Engineer: How does a binder cover a hydrophobic patch while accommodating the charged side chains around it? That is the problem posed by this helical site on a DUF3572 family protein from Aureimonas leprariae.

The target is: MTVLAFPKPSSRAAVSIDEGERLGIDALAFVASRDELVRRFLDVTGLEAGQIRTEAQKPTFLVGVLDFLLANENDVIEFAGVVNRAPREIGPLRNTLAVSVGMPGENYPS

The starting minibinder is: SDIELFLEILLDRILRARSPEVVEEGFEKLIALAKKNPSEEAKELLEEAIRERPAFRRMWRRRRRAEAKKNQ

Here is the predicted structure of the unmutated complex.
Amino acid sequence: MTVLAFPKPSSRAAVSIDEGERLGIDALAFVASRDELVRRFLDVTGLEAGQIRTEAQKPTFLVGVLDFLLANENDVIEFAGVVNRAPREIGPLRNTLAVSVGMPGENYPS
Amino acid sequence: SDIELFLEILLDRILRARSPEVVEEGFEKLIALAKKNPSEEAKELLEEAIRERPAFRRMWRRRRRAEAKKNQ
Repeated sequence: MTVLAFPKPSSRAAVSIDEGERLGIDALAFVASRDELVRRFLDVTGLEAGQIRTEAQKPTFLVGVLDFLLANENDVIEFAGVVNRAPREIGPLRNTLAVSVGMPGENYPS
Repeated sequence: SDIELFLEILLDRILRARSPEVVEEGFEKLIALAKKNPSEEAKELLEEAIRERPAFRRMWRRRRRAEAKKNQ
């Protein structure tokens, strides 16, 4: 049994990947909940309506949404409150997601 | 509008999530947001989400059965 011959990601690593994915979807929902955030996201990325549908299909898209929030201290503090986490937890969880989609991790000072 | 575009994208990402728990939580968030933005576009997205939930559960059950067969 090839999958069972290797450690299944049902350990703490798998829980962290699930939490990173959850956080990414929560970040997208947070942006979608506010006209201001939607406008700023589009302004910062330079994406137009047709482009964002294509960009949103990329595996790295949710990491980009988290990075958008992390770039503004007030945004990340408010988002962390919404998802019931300390602001310092957001960066490490973003890194877990980023690694899972093939991006390098980033250092985020706490 | 830009908000409805983001709700559409949110639904797409929810349906692609690896964890069924994340998908279910995502549907709840999408439905709440669509109800807060009452427009024809948001109503269509809400109806799509309601339709997609049971289809997702069926697809997830099939996927897990297929994985179990590969491991035998």

Analyst: All structures and binding effects here are predicted, not measured. Each trial mutates the template, the best binder so far, and its mutations carry forward only if predicted binding improves.

Engineer: What comes of E to W at position 8, R to N at 18 and V to K at 22?

Analyst: Predicted affinity is lower. Binder position 8 loses its salt bridge to target R53, and position 18 keeps its backbone hydrogen bond to target E21 but stops packing there. These losses may outweigh new contacts with target D18.

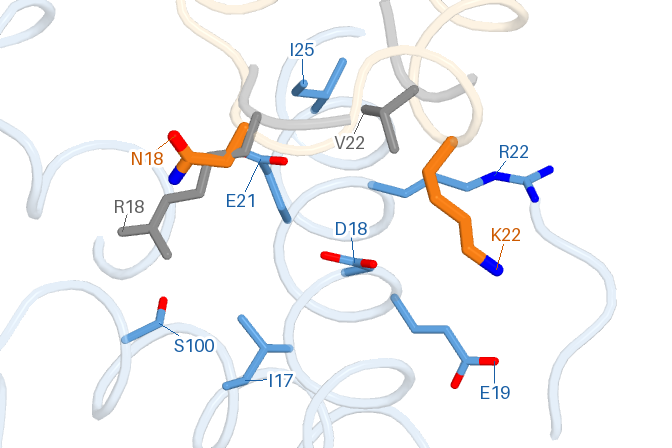
V to K at position 22 and R to N at 18 near target D18, E21 and R22, with old side chains gray, new ones orange and target residues blue. Only one of the repeated predictions is pictured each time, with dashes for its possible hydrogen bonds; the text counts only contacts that most of the models share.

Engineer: And F to M at position 6, I to R at 14 and R to F at 16?

Analyst: Predicted binding is greatly reduced, and no reliable bound arrangement emerges. The binder's F6 normally fills a hydrophobic pocket including target L28, V38 and F41. Losing that ring is a plausible cause, though not isolated.

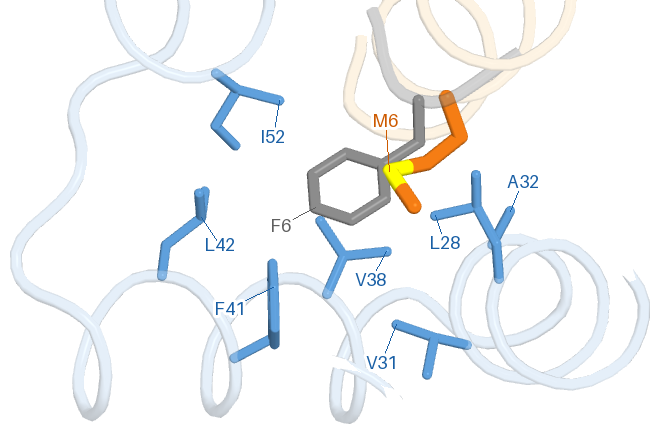
F to M at position 6, with target L28, V38 and F41.

Engineer: What about I to N at position 3, E to Q at 8 and L to V at 10?

Analyst: The set is computed to be strongly unfavorable. Asparagine adds hydrogen bonds to target A32 and D35, but neutral glutamine gives up the salt bridge to target R53, and the shorter valine no longer reaches target A29.

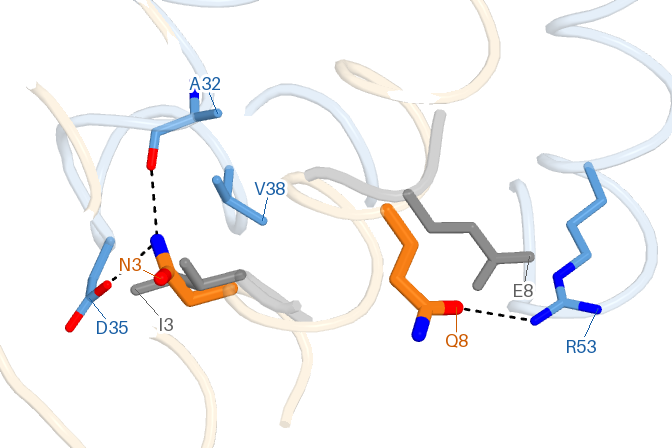
I to N at position 3 and E to Q at 8, with target A32, D35 and R53.

Engineer: Suppose we take E to W at position 8, I to W at 9 and N to W at 71?

Analyst: Predicted binding is reduced. The bridge to target R53 disappears again. Binder W9 reaches target L28, but its bulk may disturb binder F6, which loses target I52. Position 71 lies outside the interface.

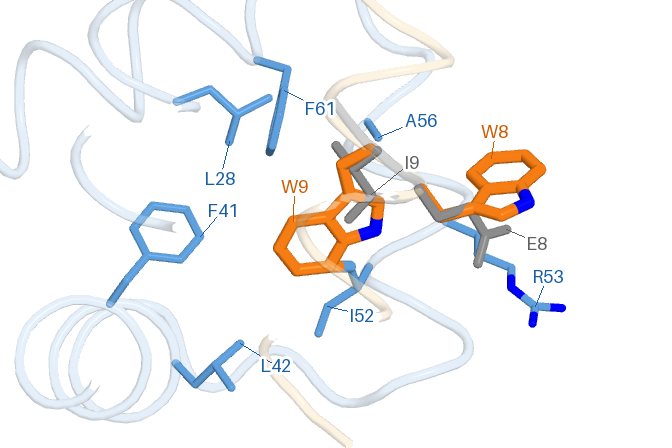
I to W at position 9 and E to W at 8, near target L28, I52 and R53.

Engineer: How do I to V at position 3, L to K at 5 and N to L at 71 fare?

Analyst: Predicted binding is essentially unchanged, so the template stays. Valine still meets target D35, while lysine keeps target A49 but loses I52 and R53, suggesting some tolerance at binder position 5.

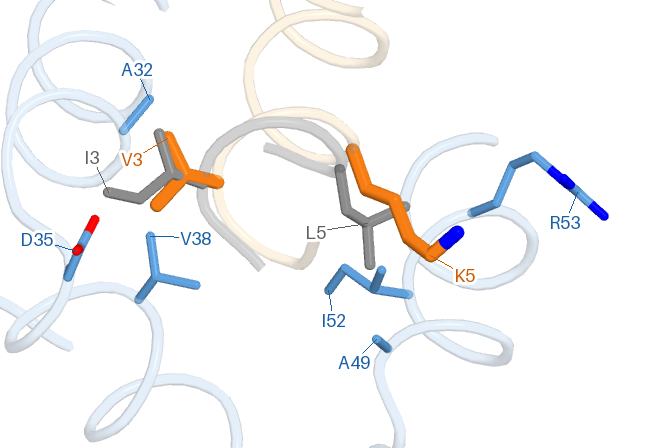
L to K at position 5 and I to V at 3, with target D35, A49 and I52.

Engineer: What of L to F at position 10, A to G at 17 and N to V at 71?

Analyst: They are computed to be unfavorable. The ring reaches target I25, but binder L5 and F6 both lose target I52. Extra bulk may shift the first helix, and glycine may loosen the following loop.

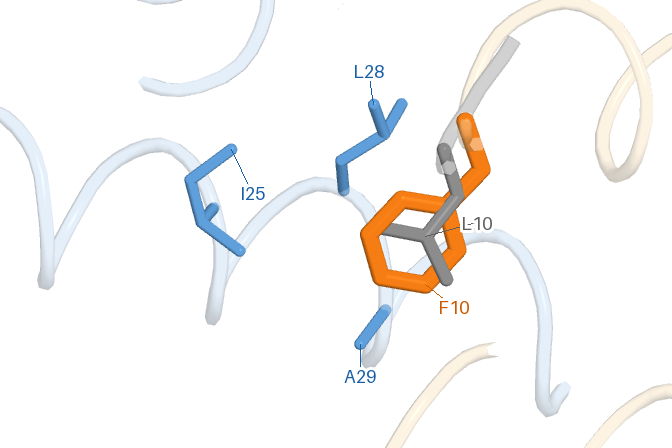
L to F at position 10, beside target I25, L28 and A29.

Engineer: And D to N at position 2, R to F at 16 and E to T at 25?

Analyst: Predicted affinity is lower. Phenylalanine cannot replace arginine's hydrogen bond to the target's Q57 backbone, and asparagine trades target L42 for V38. Threonine drops the salt bridge to target R22, although binder E21 forms one instead.

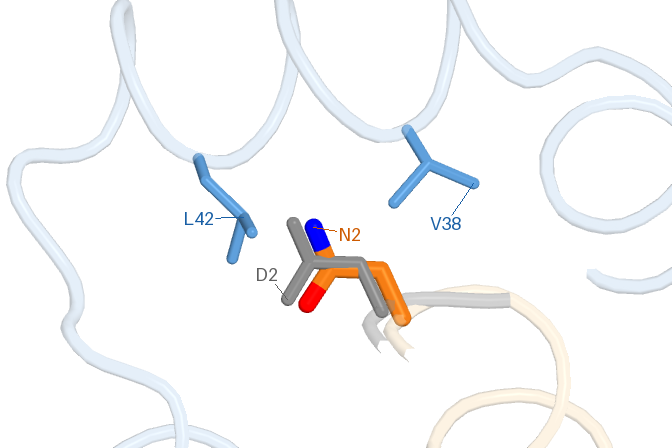
D to N at position 2, with target V38 and L42.

Engineer: What follows from I to S at position 3, E to R at 8 and L to Y at 10?

Analyst: Predicted binding is reduced. Serine hydrogen-bonds to target D35 and tyrosine reaches target I25, but arginine puts positive charge beside target R53. Repulsion may contribute, even though binder D12 now pairs with that residue.

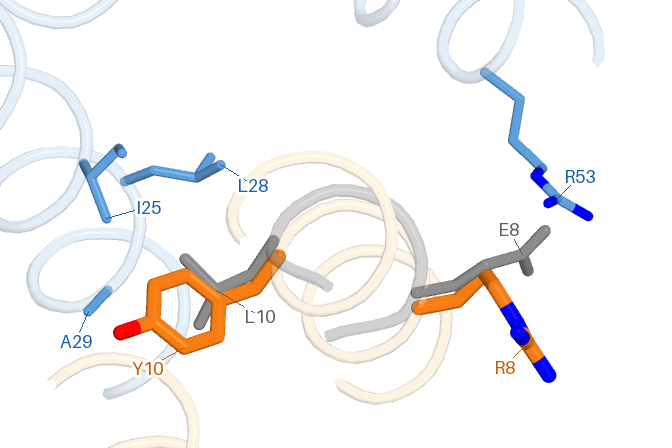
L to Y at position 10 and E to R at 8, near target I25, L28 and R53.

Engineer: How about L to Y at position 5, R to M at 13 and V to H at 22?

Analyst: Predicted affinity is much lower. Tyrosine exchanges target I52 and R53 for G50, methionine loses hydrogen bonds to the target backbone at A56 and K58, and histidine adds target D18. The contacts do not single out a cause.

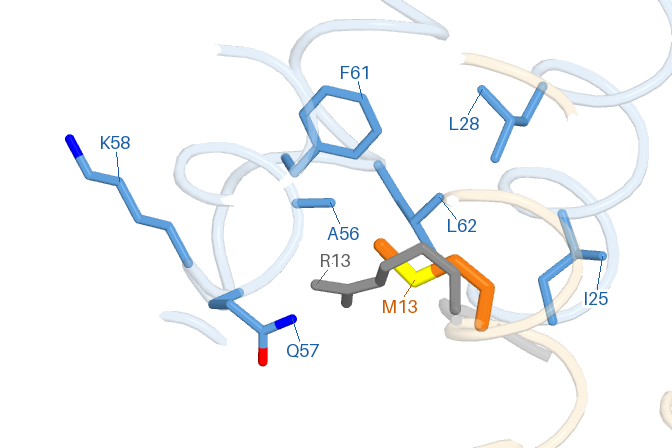
R to M at position 13, with target A56, K58 and L62.

Engineer: Consider F to L at position 6, R to V at 13 and V to I at 22.

Analyst: Predicted binding is about the same. Leucine touches less of the pocket, while valine lies against target I25 and L62 and isoleucine adds target D18. Gains and losses may cancel.

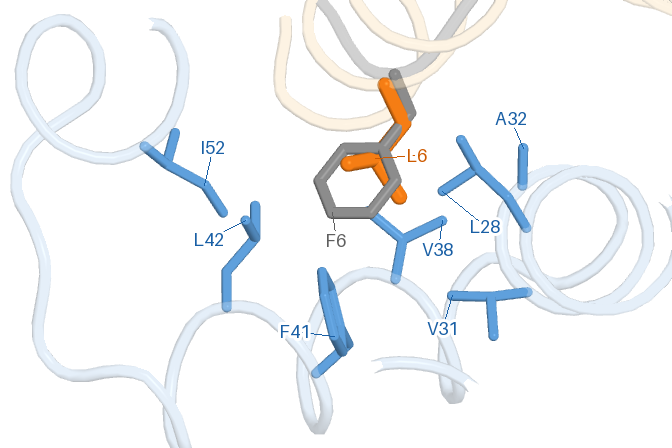
F to L at position 6, among target A32, V38 and F41.

Engineer: What about R to I at position 13, I to V at 14 and Q to G at 72?

Analyst: These leave predicted binding roughly unchanged. Binder I13 meets target I25, F61 and L62, so hydrophobic packing may substitute for arginine's hydrogen bonds. The other two positions make little or no contact.

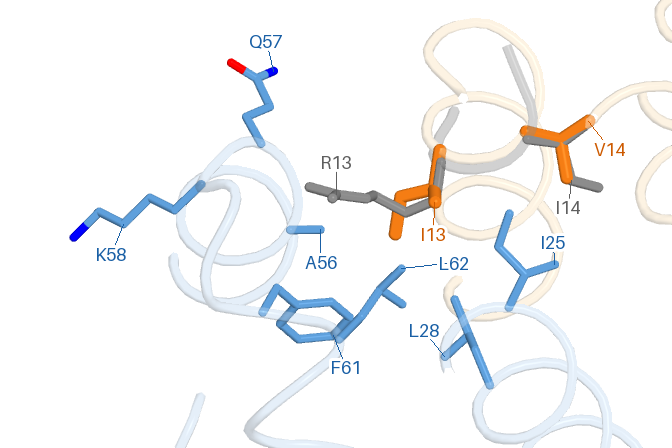
R to I at position 13 and I to V at 14, near target I25, F61 and L62.

Engineer: And D to E at position 12, E to K at 47 and I to K at 50?

Analyst: Predicted binding is improved, and all three enter the template. Glutamate, one carbon longer, hydrogen-bonds to target Q57, which aspartate only grazed. The lysines on the third helix make no lasting target contact, though they could contribute indirectly.

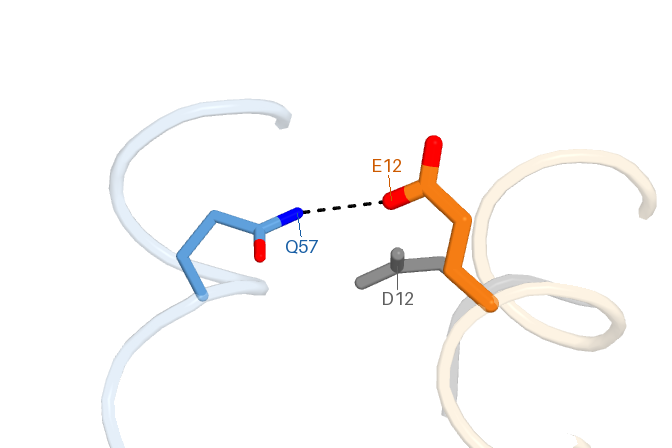
D to E at position 12, beside target Q57.

Engineer: What happens with D to E at position 2, F to H at 6 and S to A at 19?

Analyst: The combination is computed to be unfavorable. Positions 2 and 19 keep their contacts, but histidine loses target L28, V31, F41 and I52. A smaller, polar ring probably suits this oily pocket poorly.

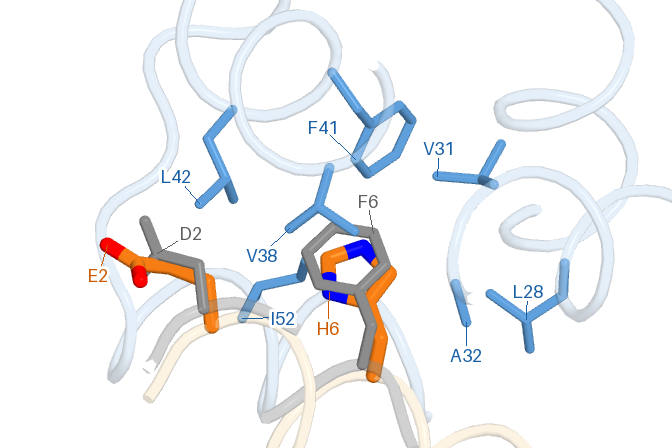
F to H at position 6 and D to E at 2, with target V38, F41 and L42.

Engineer: How do L to M at position 10, A to M at 17 and V to T at 22 compare?

Analyst: Predicted affinity is far lower. Positions 10 and 22 keep their partners and 17 gains packing, so local contacts explain little. Elsewhere, binder F6 loses target L42 and binder R16 loses its hydrogen bond, perhaps reflecting a shifted helix.

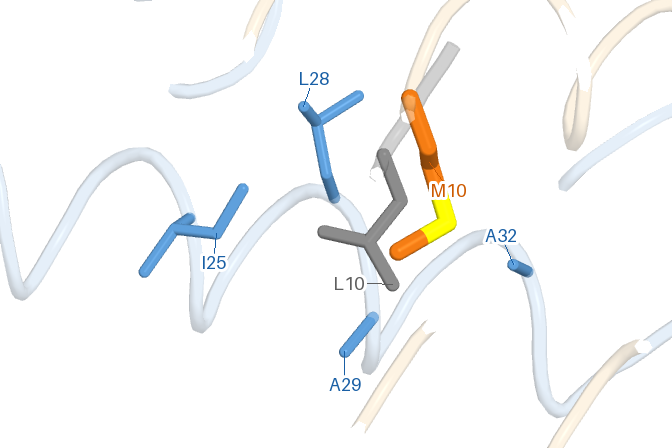
L to M at position 10, near target L28 and A29.

Engineer: And R to N at position 13, A to L at 17 and S to E at 19?

Analyst: Predicted binding is effectively unchanged. Asparagine keeps the hydrogen bond to target A56, and leucine rests against target E21 and I25. Glutamate adds contacts too, but repulsion from target D18 may offset the gains.

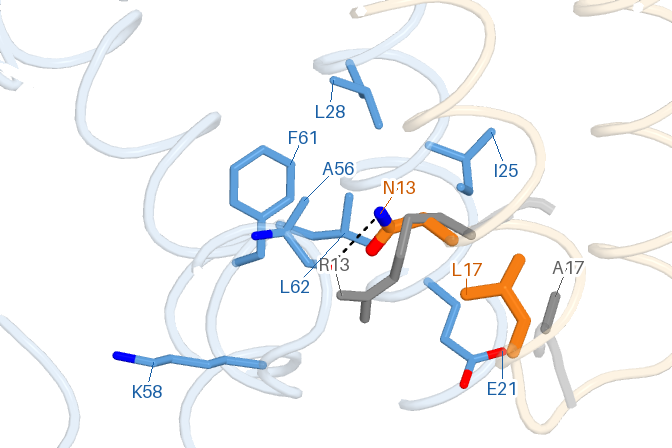
R to N at position 13 and A to L at 17, with target E21, I25 and A56.

Engineer: What of R to V at position 13, V to I at 22 and V to A at 23?

Analyst: Predicted affinity is higher, and the template takes all three. Valine gives up arginine's hydrogen bonds but adds target I25 to L28 and L62, plausibly suiting that hydrophobic patch. Position 22 moves from target R22 to D18, while 23 stays off the interface.

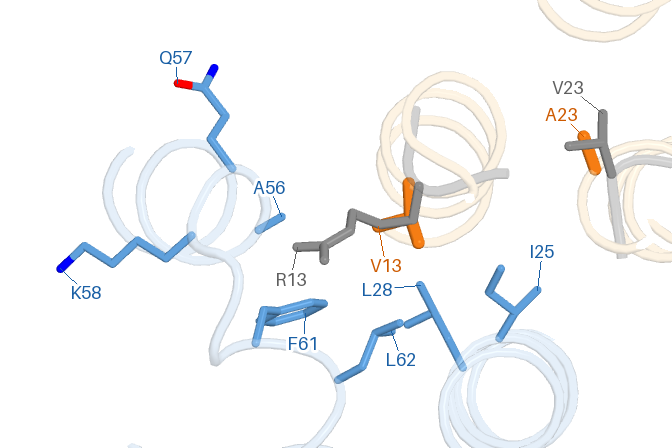
R to V at position 13 and V to A at 23, with target I25, L28 and L62.

Engineer: How about F to L at position 6, I to L at 22 and L to M at 33?

Analyst: Predicted binding is reduced. Positions 22 and 33 gain contacts, but binder L6 reaches only target A32 and V38. An underfilled pocket is a likely cost, one that accompanying mutations may have masked in the earlier leucine trial.

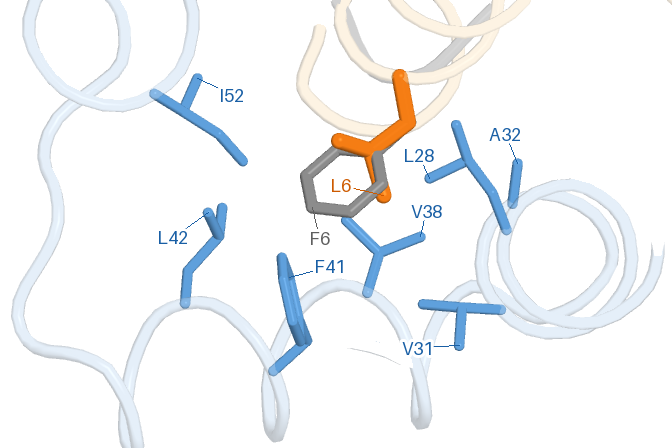
F to L at position 6, with target L28, A32, V38 and F41.

Engineer: Which design is best overall?

Analyst: It combines D to E at position 12, R to V at 13, V to I at 22, V to A at 23, E to K at 47 and I to K at 50. Its interface is confidently modelled, and its predicted affinity is much higher than at the start.

Its sequence is: SDIELFLEILLEVILRARSPEIAEEGFEKLIALAKKNPSEEAKELLKEAKRERPAFRRMWRRRRRAEAKKNQ

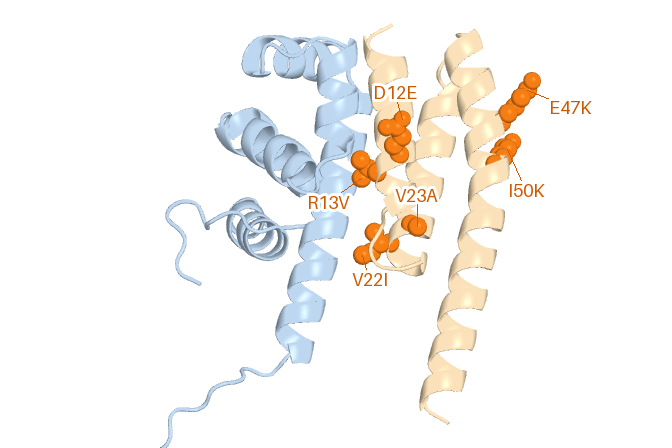
The final complex, with the target pale blue, the binder pale orange and mutated side chains as orange spheres.

Engineer: So what does this target want from a binder?

Analyst: The predictions favor a hydrophobic face on the binder's first helix: phenylalanine at 6 to fill the pocket, isoleucine at 9, leucine at 10 and compact valine at the more tolerant 13. Around it, they favor complementary polar groups, with binder E8, R18, E25 and K29 pairing with target R53, D18, R22 and D26 respectively, and binder R16 bonding to the target backbone. Glutamate at 12 may help, although its hydrogen bond is not evident in the final interface.

They disfavor designs that lose the acid at 8, put a smaller or polar residue at 6, or replace the binder's L10 or R16. Because the mutations come in groups, each of these preferences remains an inference.